The target was a short sequence, possibly a single domain, listed as the preprotein translocase subunit SecA of Burkholderia. Its binding site comprised the N-terminal tail, the first helix and the C-terminal helix, with a few intervening residues at the rim.

Target sequence: MLSPHEFSMLLRVARAPDSVDPSNPAFAVLVEKRLVDDTQVRMNAVAARPALTPIGQMLLARFDEAA

Starting antibody Fv: VH: EVQLVESGGGLVQPGGSLRLSCAASGFTFSRYWMNWVRQAPGKGLEWVGEIVKIPDSVTTHYAESVKGRFTISRDDSKNSLYLQMNSLKTEDTAVYYCARLKISRTSDDKVSFSFDPWGQGTTVTVSS VL: DIVMTQTPLSLSVTPGQPASISCKSSQSLLHPDAATSLNWVLQKPGQSPQRLIYEVSNRASGVPDRFSGSGSGTDFTLKISRVEAEDVGVYYCMQHYEEPTFGQGTKLEIK

A model of the two together, with the target as the first chain:
């Protein structure tokens, strides 16, 4: 289920990737659904940063509603 | 105006099947996740399930009380949401509403979920 | 499932007087990653439900400012500063922290 927690994490990956905690369960759900790429995180890269996949980018762009 | 109109309700015997429709207008239906909610006579509101669309897939989730018996689907070319109800029980007697998920974003980029709008409802009666 | 408990279940109010409805969740709806998805829904007599308050305290479009929502964590409140005849109906709190659940409803009547 994509709840507010997963959707908020999607926004965080997009806008502040350095602030993402990869141990957060919401992050794992996004990786499982292929909305987020965890390659740099899994490889222990210096300054490891998650990124949206193309699918994650499209979801965010299609569903973004400004308040 | 943004509108949701349910149809397909009726009288059905226990063990029977029924298919509900929800016609959407006034918004880009394909961009929104949709829900079904029901209300038994004289009772409160109960969530039935959701259909979530991401660009490469569609997923559904159901309340435990209906899992395995109910199936949610959508046809974006017809701006329509469906609820297939099988193996109906008397406990399924209710007014059924469709509801659009509204995702709201705060200034600190957190989101919240709510339902807006709700449809007008269609009545399902499961009785011998 | 998160259980939502409303009090009172019924409320009879003289027009012009305030009203207050409590909603308590069986677990905290506060989350570091998300806003609080605590909503209030009004069902007027013979009508379908309508969004009243979203995200604890935000009024839906067209909702008068005599309606206010507040709270955090497990304890939430809907207040009507001056009840009017058009306010009659059943008020539900609802969470969408995870799988949505509703309170039992509070029926507001005019006495």
């Amino acid at each position: 289920m994509l709840s507010p927690h997963e959707f908020s994490m999607l926004l965080r990956v997009a806008r502040a990737p350095d602030s993402v905690d990869p141990s957060n369960p919401a992050f794992a759900v996004l990786v499982e659904k292929r909305l987020v790429d965890d390659t740099q995180v899994r490889m222990n890269a210096v300054a490891a940063r998650p990124a949206l996949t193309p699918i994650g980018q499209m979801l965010l762009a299609r569903f973004d509603e400004a308040a | 105006e943004v509108q949701l109109v349910e149809s397909g309700g009726g009288l059905v015997q226990p063990g029977g099947s029924l298919r509900l429709s929800c016609a959407a207008s006034g918004f880009t239906f394909s961009r929104y996740w949709m829900n079904w909610v029901r209300q038994a006579p004289g009772k409160g509101l109960e969530w039935v399930g959701e259909i979530v669309k991401i660009p490469d897939s569609v997923t559904t989730h159901y309340a435990e009380s209906v899992k395995g018996r109910f199936t949610i689907s959508r046809d974006d070319s017809k701006n329509s949401l469906y609820l297939q109800m099988n193996s109906l029980k008397t406990e399924d007697t209710a007014v059924y509403y469709c509801a659009r998920l509204k995702i709201s974003r705060t200034s600190d980029d957190k989101v919240s979920f709510s339902f807006d709008p709700w449809g007008q409802g269609t009545t399902v009666t499961v009785s011998s | 499932d998160i259980v939502m408990t409303q009090t009172p279940l019924s409320l009879s109010v003289t027009p012009g007087q305030p009203a207050s409805i409590s909603c308590k969740s069986s677990q905290s709806l506060l989350h570091p990653d998300a806003a609080t998805s605590l909503n209030w829904v009004l069902q007027k007599p013979g009508q379908s439900p309508q969004r009243l308050i979203y995200e604890v305290s935000n009024r839906a479009s067209g909702v008068p400012d005599r309606f206010s929502g507040s709270g955090s964590g497990t304890d939430f409140t809907l207040k009507i500063s001056r009840v009017e005849a058009e306010d009659v109906g059943v008020y539900y709190c609802m969470q969408h922290y995870e799988e949505p659940t509703f309170g039992q409803g509070t029926k507001l009547e005019i006495k």

All structures and shifts in binding came from computation, not experiment. Antibody residues carry HC (heavy chain) or LC (light chain) and are numbered sequentially along each chain; unprefixed residues belong to the target. Each variant was built on the best design so far, the incumbent.

The first variant combined HC p.Arg31Asn and HC p.Arg105Ile. HC Arg31 only grazed Arg62, while HC Arg105, in CDR-H3, lay against Leu11, formed a salt bridge with Asp64 and sat near Arg15. The pair was predicted to boost binding and was carried forward. HC Asn31 settled against Arg62, and HC Ile105 kept the Leu11 contact. Removing positive charge near the target's arginines probably outweighed the lost salt bridge, though neither replacement was tested alone.

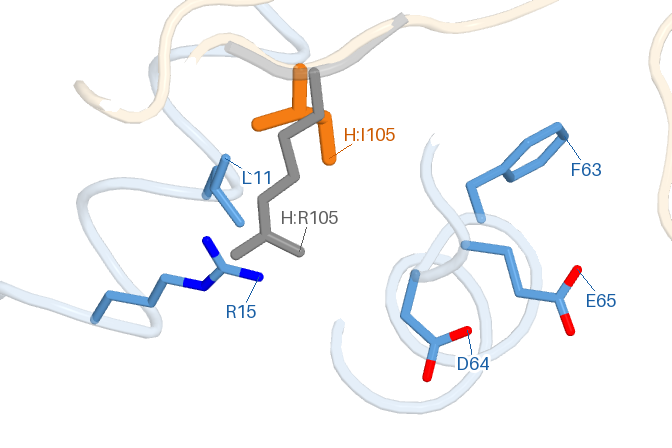
HC p.Arg105Ile near Leu11, Arg15 and Asp64, with the old side chain gray, the new one orange and target residues blue. Only one of the repeated predictions is pictured each time, with dashes for its possible hydrogen bonds; the text goes by what most predictions agree on, which may be fewer bonds.

HC p.Val52Glu altered a CDR-H2 valine that had no lasting contact with the target. It was predicted to boost binding and joined the incumbent. The glutamate reached Met1 and Leu2 and hydrogen-bonded to the Leu2 backbone. Its greater length and ability to accept a hydrogen bond apparently suited the tail, where backbone groups are not tied up in a helix.

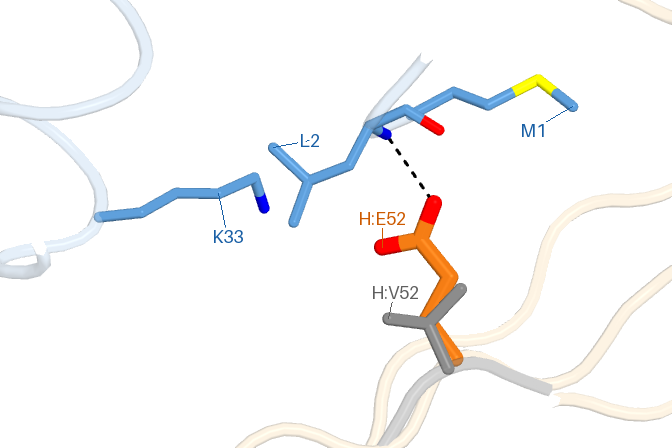
HC p.Val52Glu with Met1, Leu2 and Lys33.

Next came HC p.Ile105Arg, HC p.Phe113Gln and LC p.Asp33Trp. HC Ile105 had touched Leu11, and HC Phe113 had covered Ser3, Pro4 and Phe7. LC Asp33, in CDR-L1, had hydrogen-bonded to Asn24 and, through its backbone, to Ser8. Predicted binding diminished sharply, so the incumbent stood. HC Gln113 retained only Pro4, HC Arg105 again approached Arg15, and LC Trp33 rested on Arg12 and Asn24. Lost aromatic packing and renewed repulsion were both plausible causes.

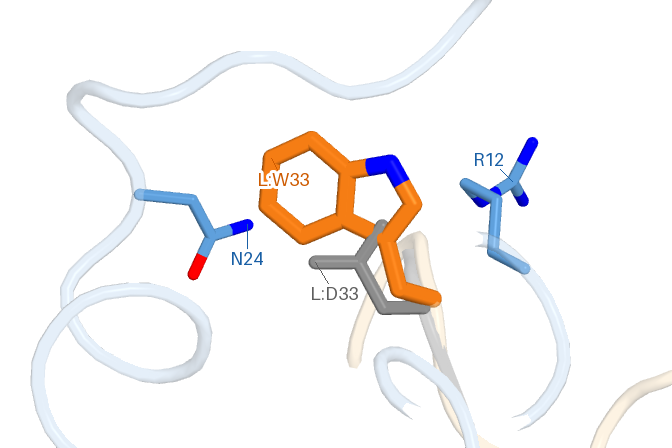
LC p.Asp33Trp with Arg12 and Asn24.

Another variant joined HC p.Asn31Gln, HC p.Glu52Arg and HC p.Ile54Thr. The outgoing residues had contacted Arg62, the Met1–Leu2 tail and Leu59, respectively. The set was predicted to diminish binding greatly and was dropped. The complex could not be modelled reliably, so no new contacts were available to explain the result.

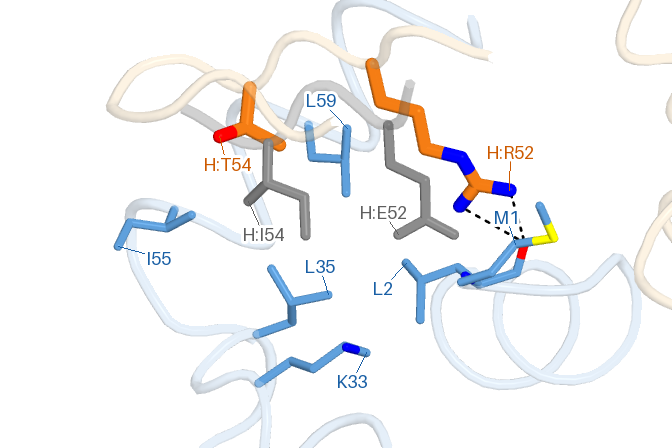
HC p.Glu52Arg and HC p.Ile54Thr with Met1, Leu2, Lys33 and Leu59.

HC p.Trp33Phe was then tried with LC p.Ala34Ser and LC p.Tyr97Leu. HC Trp33, in CDR-H1, had spanned Leu2, Phe7 and Phe63; LC Ala34 had touched Pro4 and His5; and LC Tyr97 had met His5 through packing and a backbone hydrogen bond. Predicted binding was essentially unchanged, and the incumbent remained. The smaller HC Phe33 no longer reached Phe63, while LC Ser34 gained a hydrogen bond to His5 and LC Leu97 lost one. These and nearby adjustments may have cancelled out.

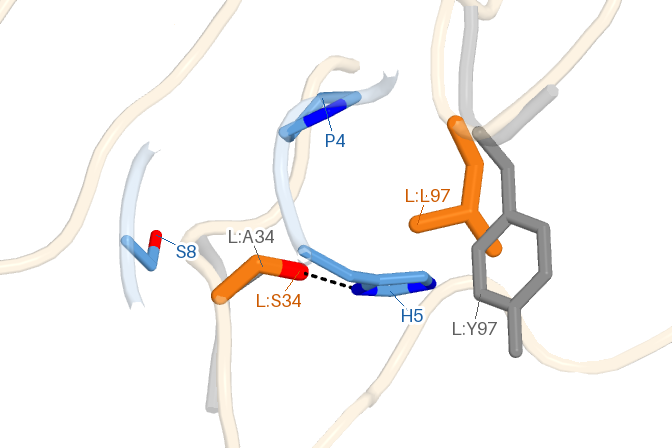
LC p.Ala34Ser and LC p.Tyr97Leu with Pro4, His5 and Ser8.

HC p.Trp33Phe was also paired with LC p.Glu99Leu, replacing a CDR-L3 glutamate that just brushed Met1. The variant left predicted binding about level and was not adopted. LC Leu99 leaned on Met1, and HC Phe33 again held Leu2 and Phe7, suggesting that a smaller aromatic ring could serve this hydrophobic patch.

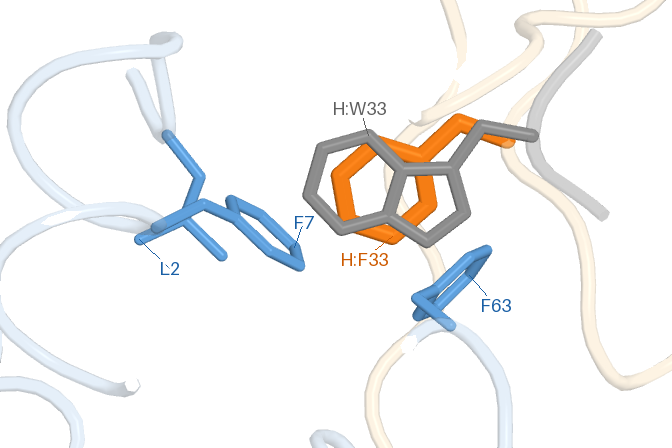
HC p.Trp33Phe with Leu2, Phe7 and Phe63.

The next replacements were HC p.Pro55His, HC p.Val111Asn and LC p.Asp33Glu. HC Pro55 had nestled against Ile55, Met58 and Leu59, and HC Val111 against Pro4, Phe7 and Ser8, while LC Asp33 had bonded to Ser8 and Asn24. Together they were predicted to diminish binding severely and were discarded. HC His55 kept only Ile55, HC Asn111 put a polar amide against Pro4 and Phe7, and LC Glu33 exchanged Asn24 for a salt bridge with Arg12. New charge pairing apparently could not repay the disturbed hydrophobic packing.

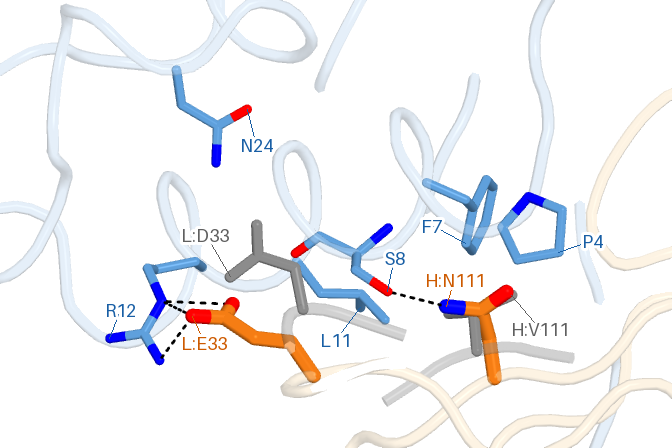
HC p.Val111Asn and LC p.Asp33Glu with Pro4, Phe7, Ser8, Arg12 and Asn24.

HC p.Asn31Glu and HC p.Glu52Gln revisited the residues facing Arg62 and the Met1–Leu2 tail. This combination was predicted to diminish binding and was set aside. HC Glu31 only skimmed Arg62 and Phe63, although its charge complemented the arginine. HC Gln52 preserved the tail contacts, including the hydrogen bond. Either looser packing on Arg62 or the charge removed from HC 52 could have been responsible.

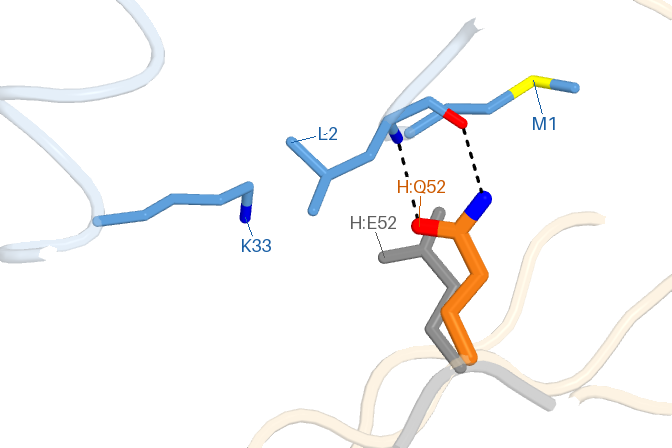
HC p.Glu52Gln with Met1, Leu2 and Lys33.

LC p.Ala34Ser was examined alone, changing the alanine beside Pro4 and His5. It made no appreciable difference to predicted binding, and the incumbent stayed. Serine kept the packing and added a hydrogen bond to His5. Such a bond may yield little because its partners must first give up bonds to water.

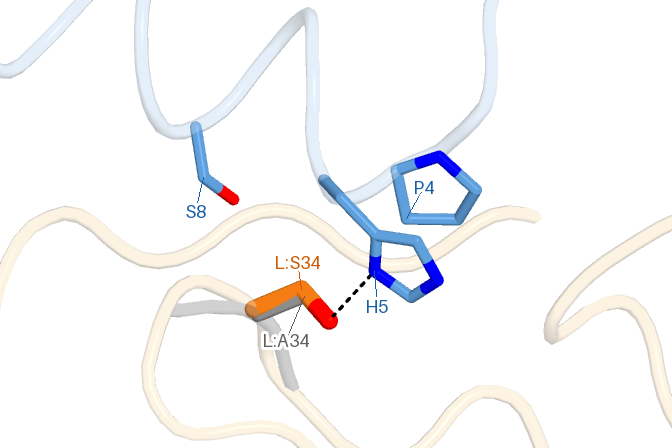
LC p.Ala34Ser with Pro4, His5 and Ser8.

A further variant carried HC p.Trp33Phe, LC p.Asp33Leu and LC p.Ala34Ser. The tryptophan had touched Leu2, Phe7 and Phe63, the aspartate Ser8 and Asn24, and the alanine Pro4 and His5. The variant was predicted to boost binding and became the incumbent. LC Leu33 gave up Asn24 but kept the backbone bond to Ser8 and packed against Met9. Elsewhere, HC Glu52 formed a salt bridge with Lys33, and the backbones of HC Asn31 and HC Lys53 bonded to Arg62. The other two replacements had appeared in neutral variants, making the hydrophobic Met9 contact a plausible contributor, but the leucine was never tested alone.

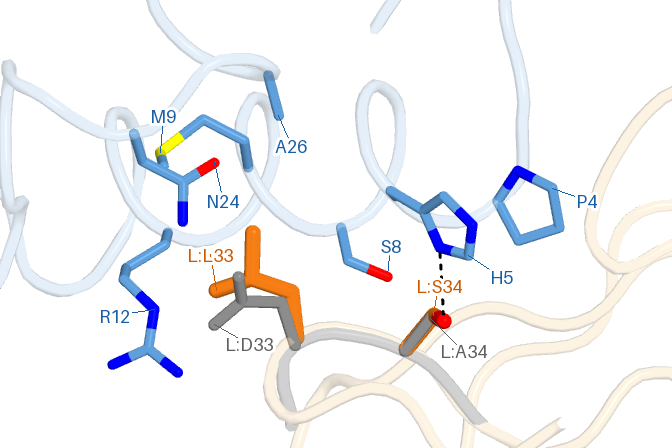
LC p.Asp33Leu and LC p.Ala34Ser with Pro4, His5, Ser8, Met9 and Asn24.

HC p.Ile54Asn and HC p.Lys110Ser followed. HC Ile54 had rested on Lys33 and Leu59, whereas HC Lys110 scarcely reached Ser8. Predicted binding diminished steeply, and neither was kept. Neither new residue engaged the target steadily, and backbone bonds to Arg62 and Ser8 disappeared elsewhere. Losing the isoleucine's packing may have loosened the interface, although the two effects were not separated.

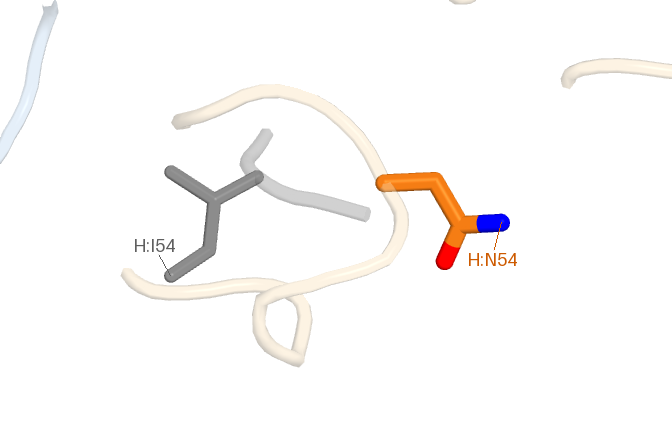
HC p.Ile54Asn, with the old binder laid onto the new pose and no target residue near enough to draw.

HC p.Phe113Arg exchanged the CDR-H3 ring lying over Ser3, Pro4 and Phe7. This single replacement was predicted to diminish binding greatly and was rejected. Arginine touched the same residues and even hydrogen-bonded to the Leu2 backbone, though backbone bonds to His5 and Arg62 were lost elsewhere. The likely cost was burying a charge where an aromatic ring had matched a largely nonpolar surface.

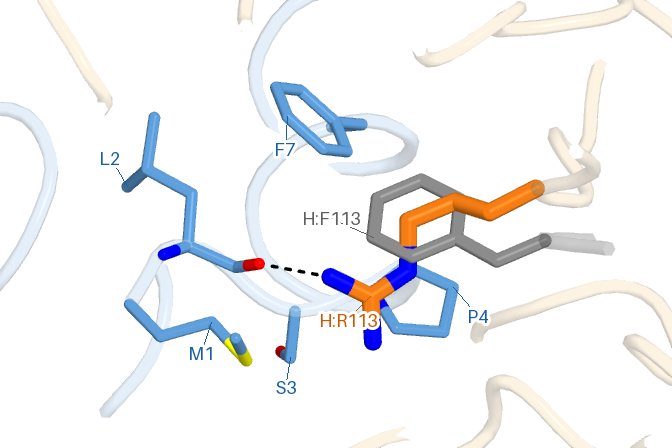
HC p.Phe113Arg with Leu2, Ser3, Pro4 and Phe7.

HC p.Asp109Gly removed a side chain that touched Leu11 and formed a salt bridge with Arg15. Predicted binding hardly moved, so the aspartate stayed. Glycine made only glancing contact with Ser8, Leu11 and Arg15. The salt bridge seemingly contributed little net benefit, as is common when water competes for the charges.

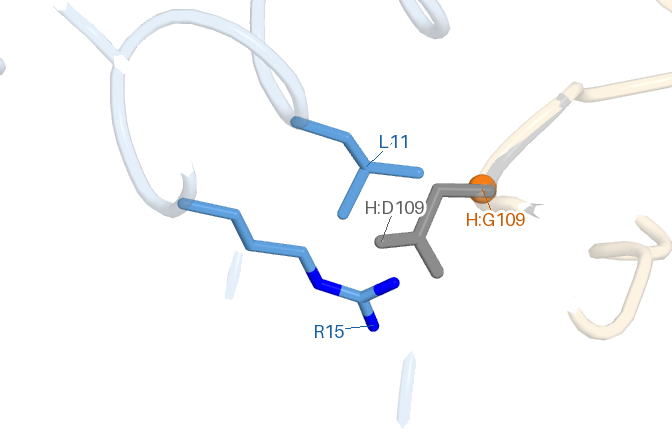
HC p.Asp109Gly with Leu11 and Arg15.

HC p.Ser30Tyr was combined with LC p.Ser34Glu. HC Ser30 had lain at the fringe of Arg62, while LC Ser34 had fitted against Pro4 and bonded to His5. The pair was predicted to diminish binding strongly and went no further. HC Tyr30 remained peripheral. LC Glu34 kept His5 but lost Pro4, and the bonds from HC Val111 to Ser8 and HC Glu52 to Lys33 vanished. A long, charged side chain may have fitted poorly where alanine and serine sufficed, though the tyrosine could not be excluded.

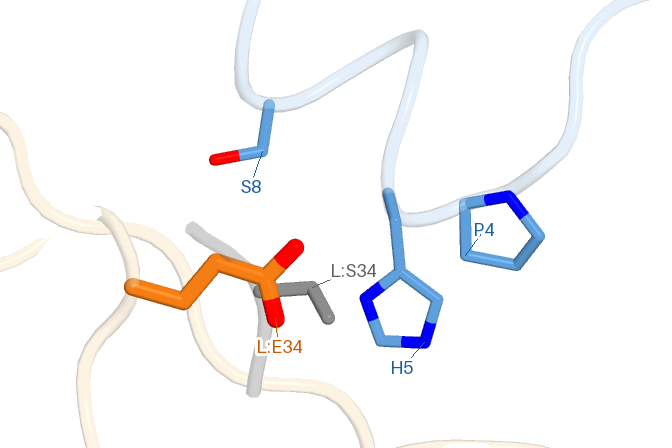
LC p.Ser34Glu with Pro4, His5 and Ser8.

HC p.Pro55Leu and LC p.Tyr97Leu replaced the proline on Ile55 and Met58 and the tyrosine on His5. Binding was predicted to diminish, and the incumbent was retained. Both leucines preserved those packing partners, but LC Leu97 lacked the backbone bond to His5, and HC Glu52 lost Met1 and Lys33. Since LC Leu97 had appeared in a neutral variant, one tentative explanation was that proline's rigid ring helped to shape CDR-H2.

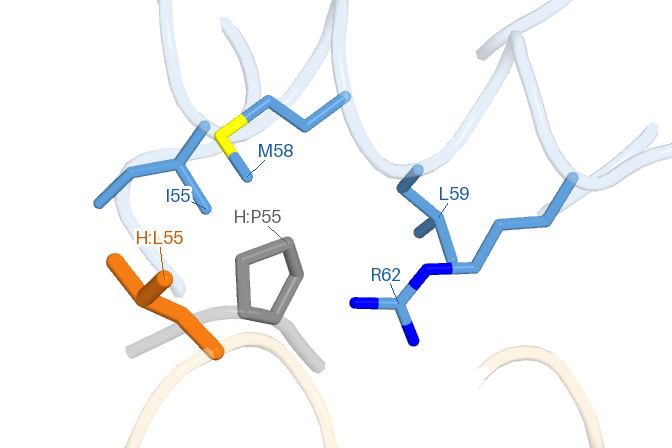
HC p.Pro55Leu with Ile55, Met58, Leu59 and Arg62.

The best design overall therefore carried HC p.Arg31Asn, HC p.Trp33Phe, HC p.Val52Glu, HC p.Arg105Ile, LC p.Asp33Leu and LC p.Ala34Ser. Together these were predicted to boost binding far above that of the starting antibody, with a confidently modelled interface.

Final Fv: VH: EVQLVESGGGLVQPGGSLRLSCAASGFTFSNYFMNWVRQAPGKGLEWVGEIEKIPDSVTTHYAESVKGRFTISRDDSKNSLYLQMNSLKTEDTAVYYCARLKISITSDDKVSFSFDPWGQGTTVTVSS VL: DIVMTQTPLSLSVTPGQPASISCKSSQSLLHPLSATSLNWVLQKPGQSPQRLIYEVSNRASGVPDRFSGSGSGTDFTLKISRVEAEDVGVYYCMQHYEEPTFGQGTKLEIK

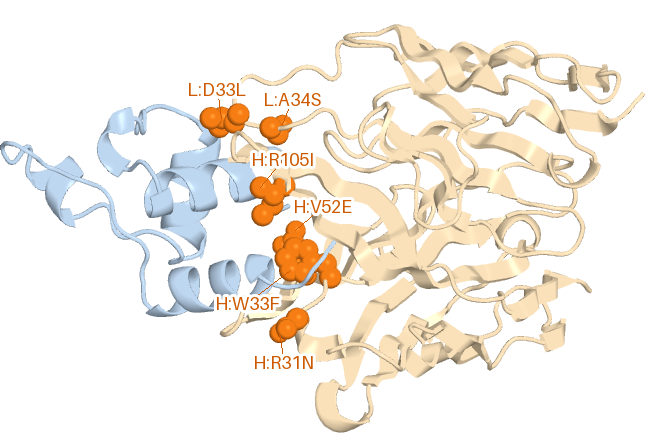
The whole final complex, with the target pale blue, the binder pale orange and side chains that differ from the start as orange spheres.

For this target, the predictions favored nonpolar cover over Leu2, Pro4, Phe7 and Leu11: phenylalanine at HC 113, phenylalanine or tryptophan at HC 33, and aliphatic residues at HC 103, HC 105 and HC 111. They favored keeping HC Ile54 and HC Pro55 against the C-terminal helix, and placing glutamate at HC 52 to reach the Leu2 backbone and Lys33. The preferred combinations also put asparagine at HC 31 beside Arg62, leucine at LC 33 beside Met9, and a small residue at LC 34 beside Pro4 and His5. The evidence was most direct for HC 52 and HC 113, where single replacements shifted predicted binding.

The predictions argued against arginine near Arg15 or Arg62, and against polar or charged side chains at the hydrophobic positions of the heavy-chain loops. They gave little weight to the Arg15 salt bridge or an extra hydrogen bond to His5, and did not favor trading hydrophobic fit for new polar contacts.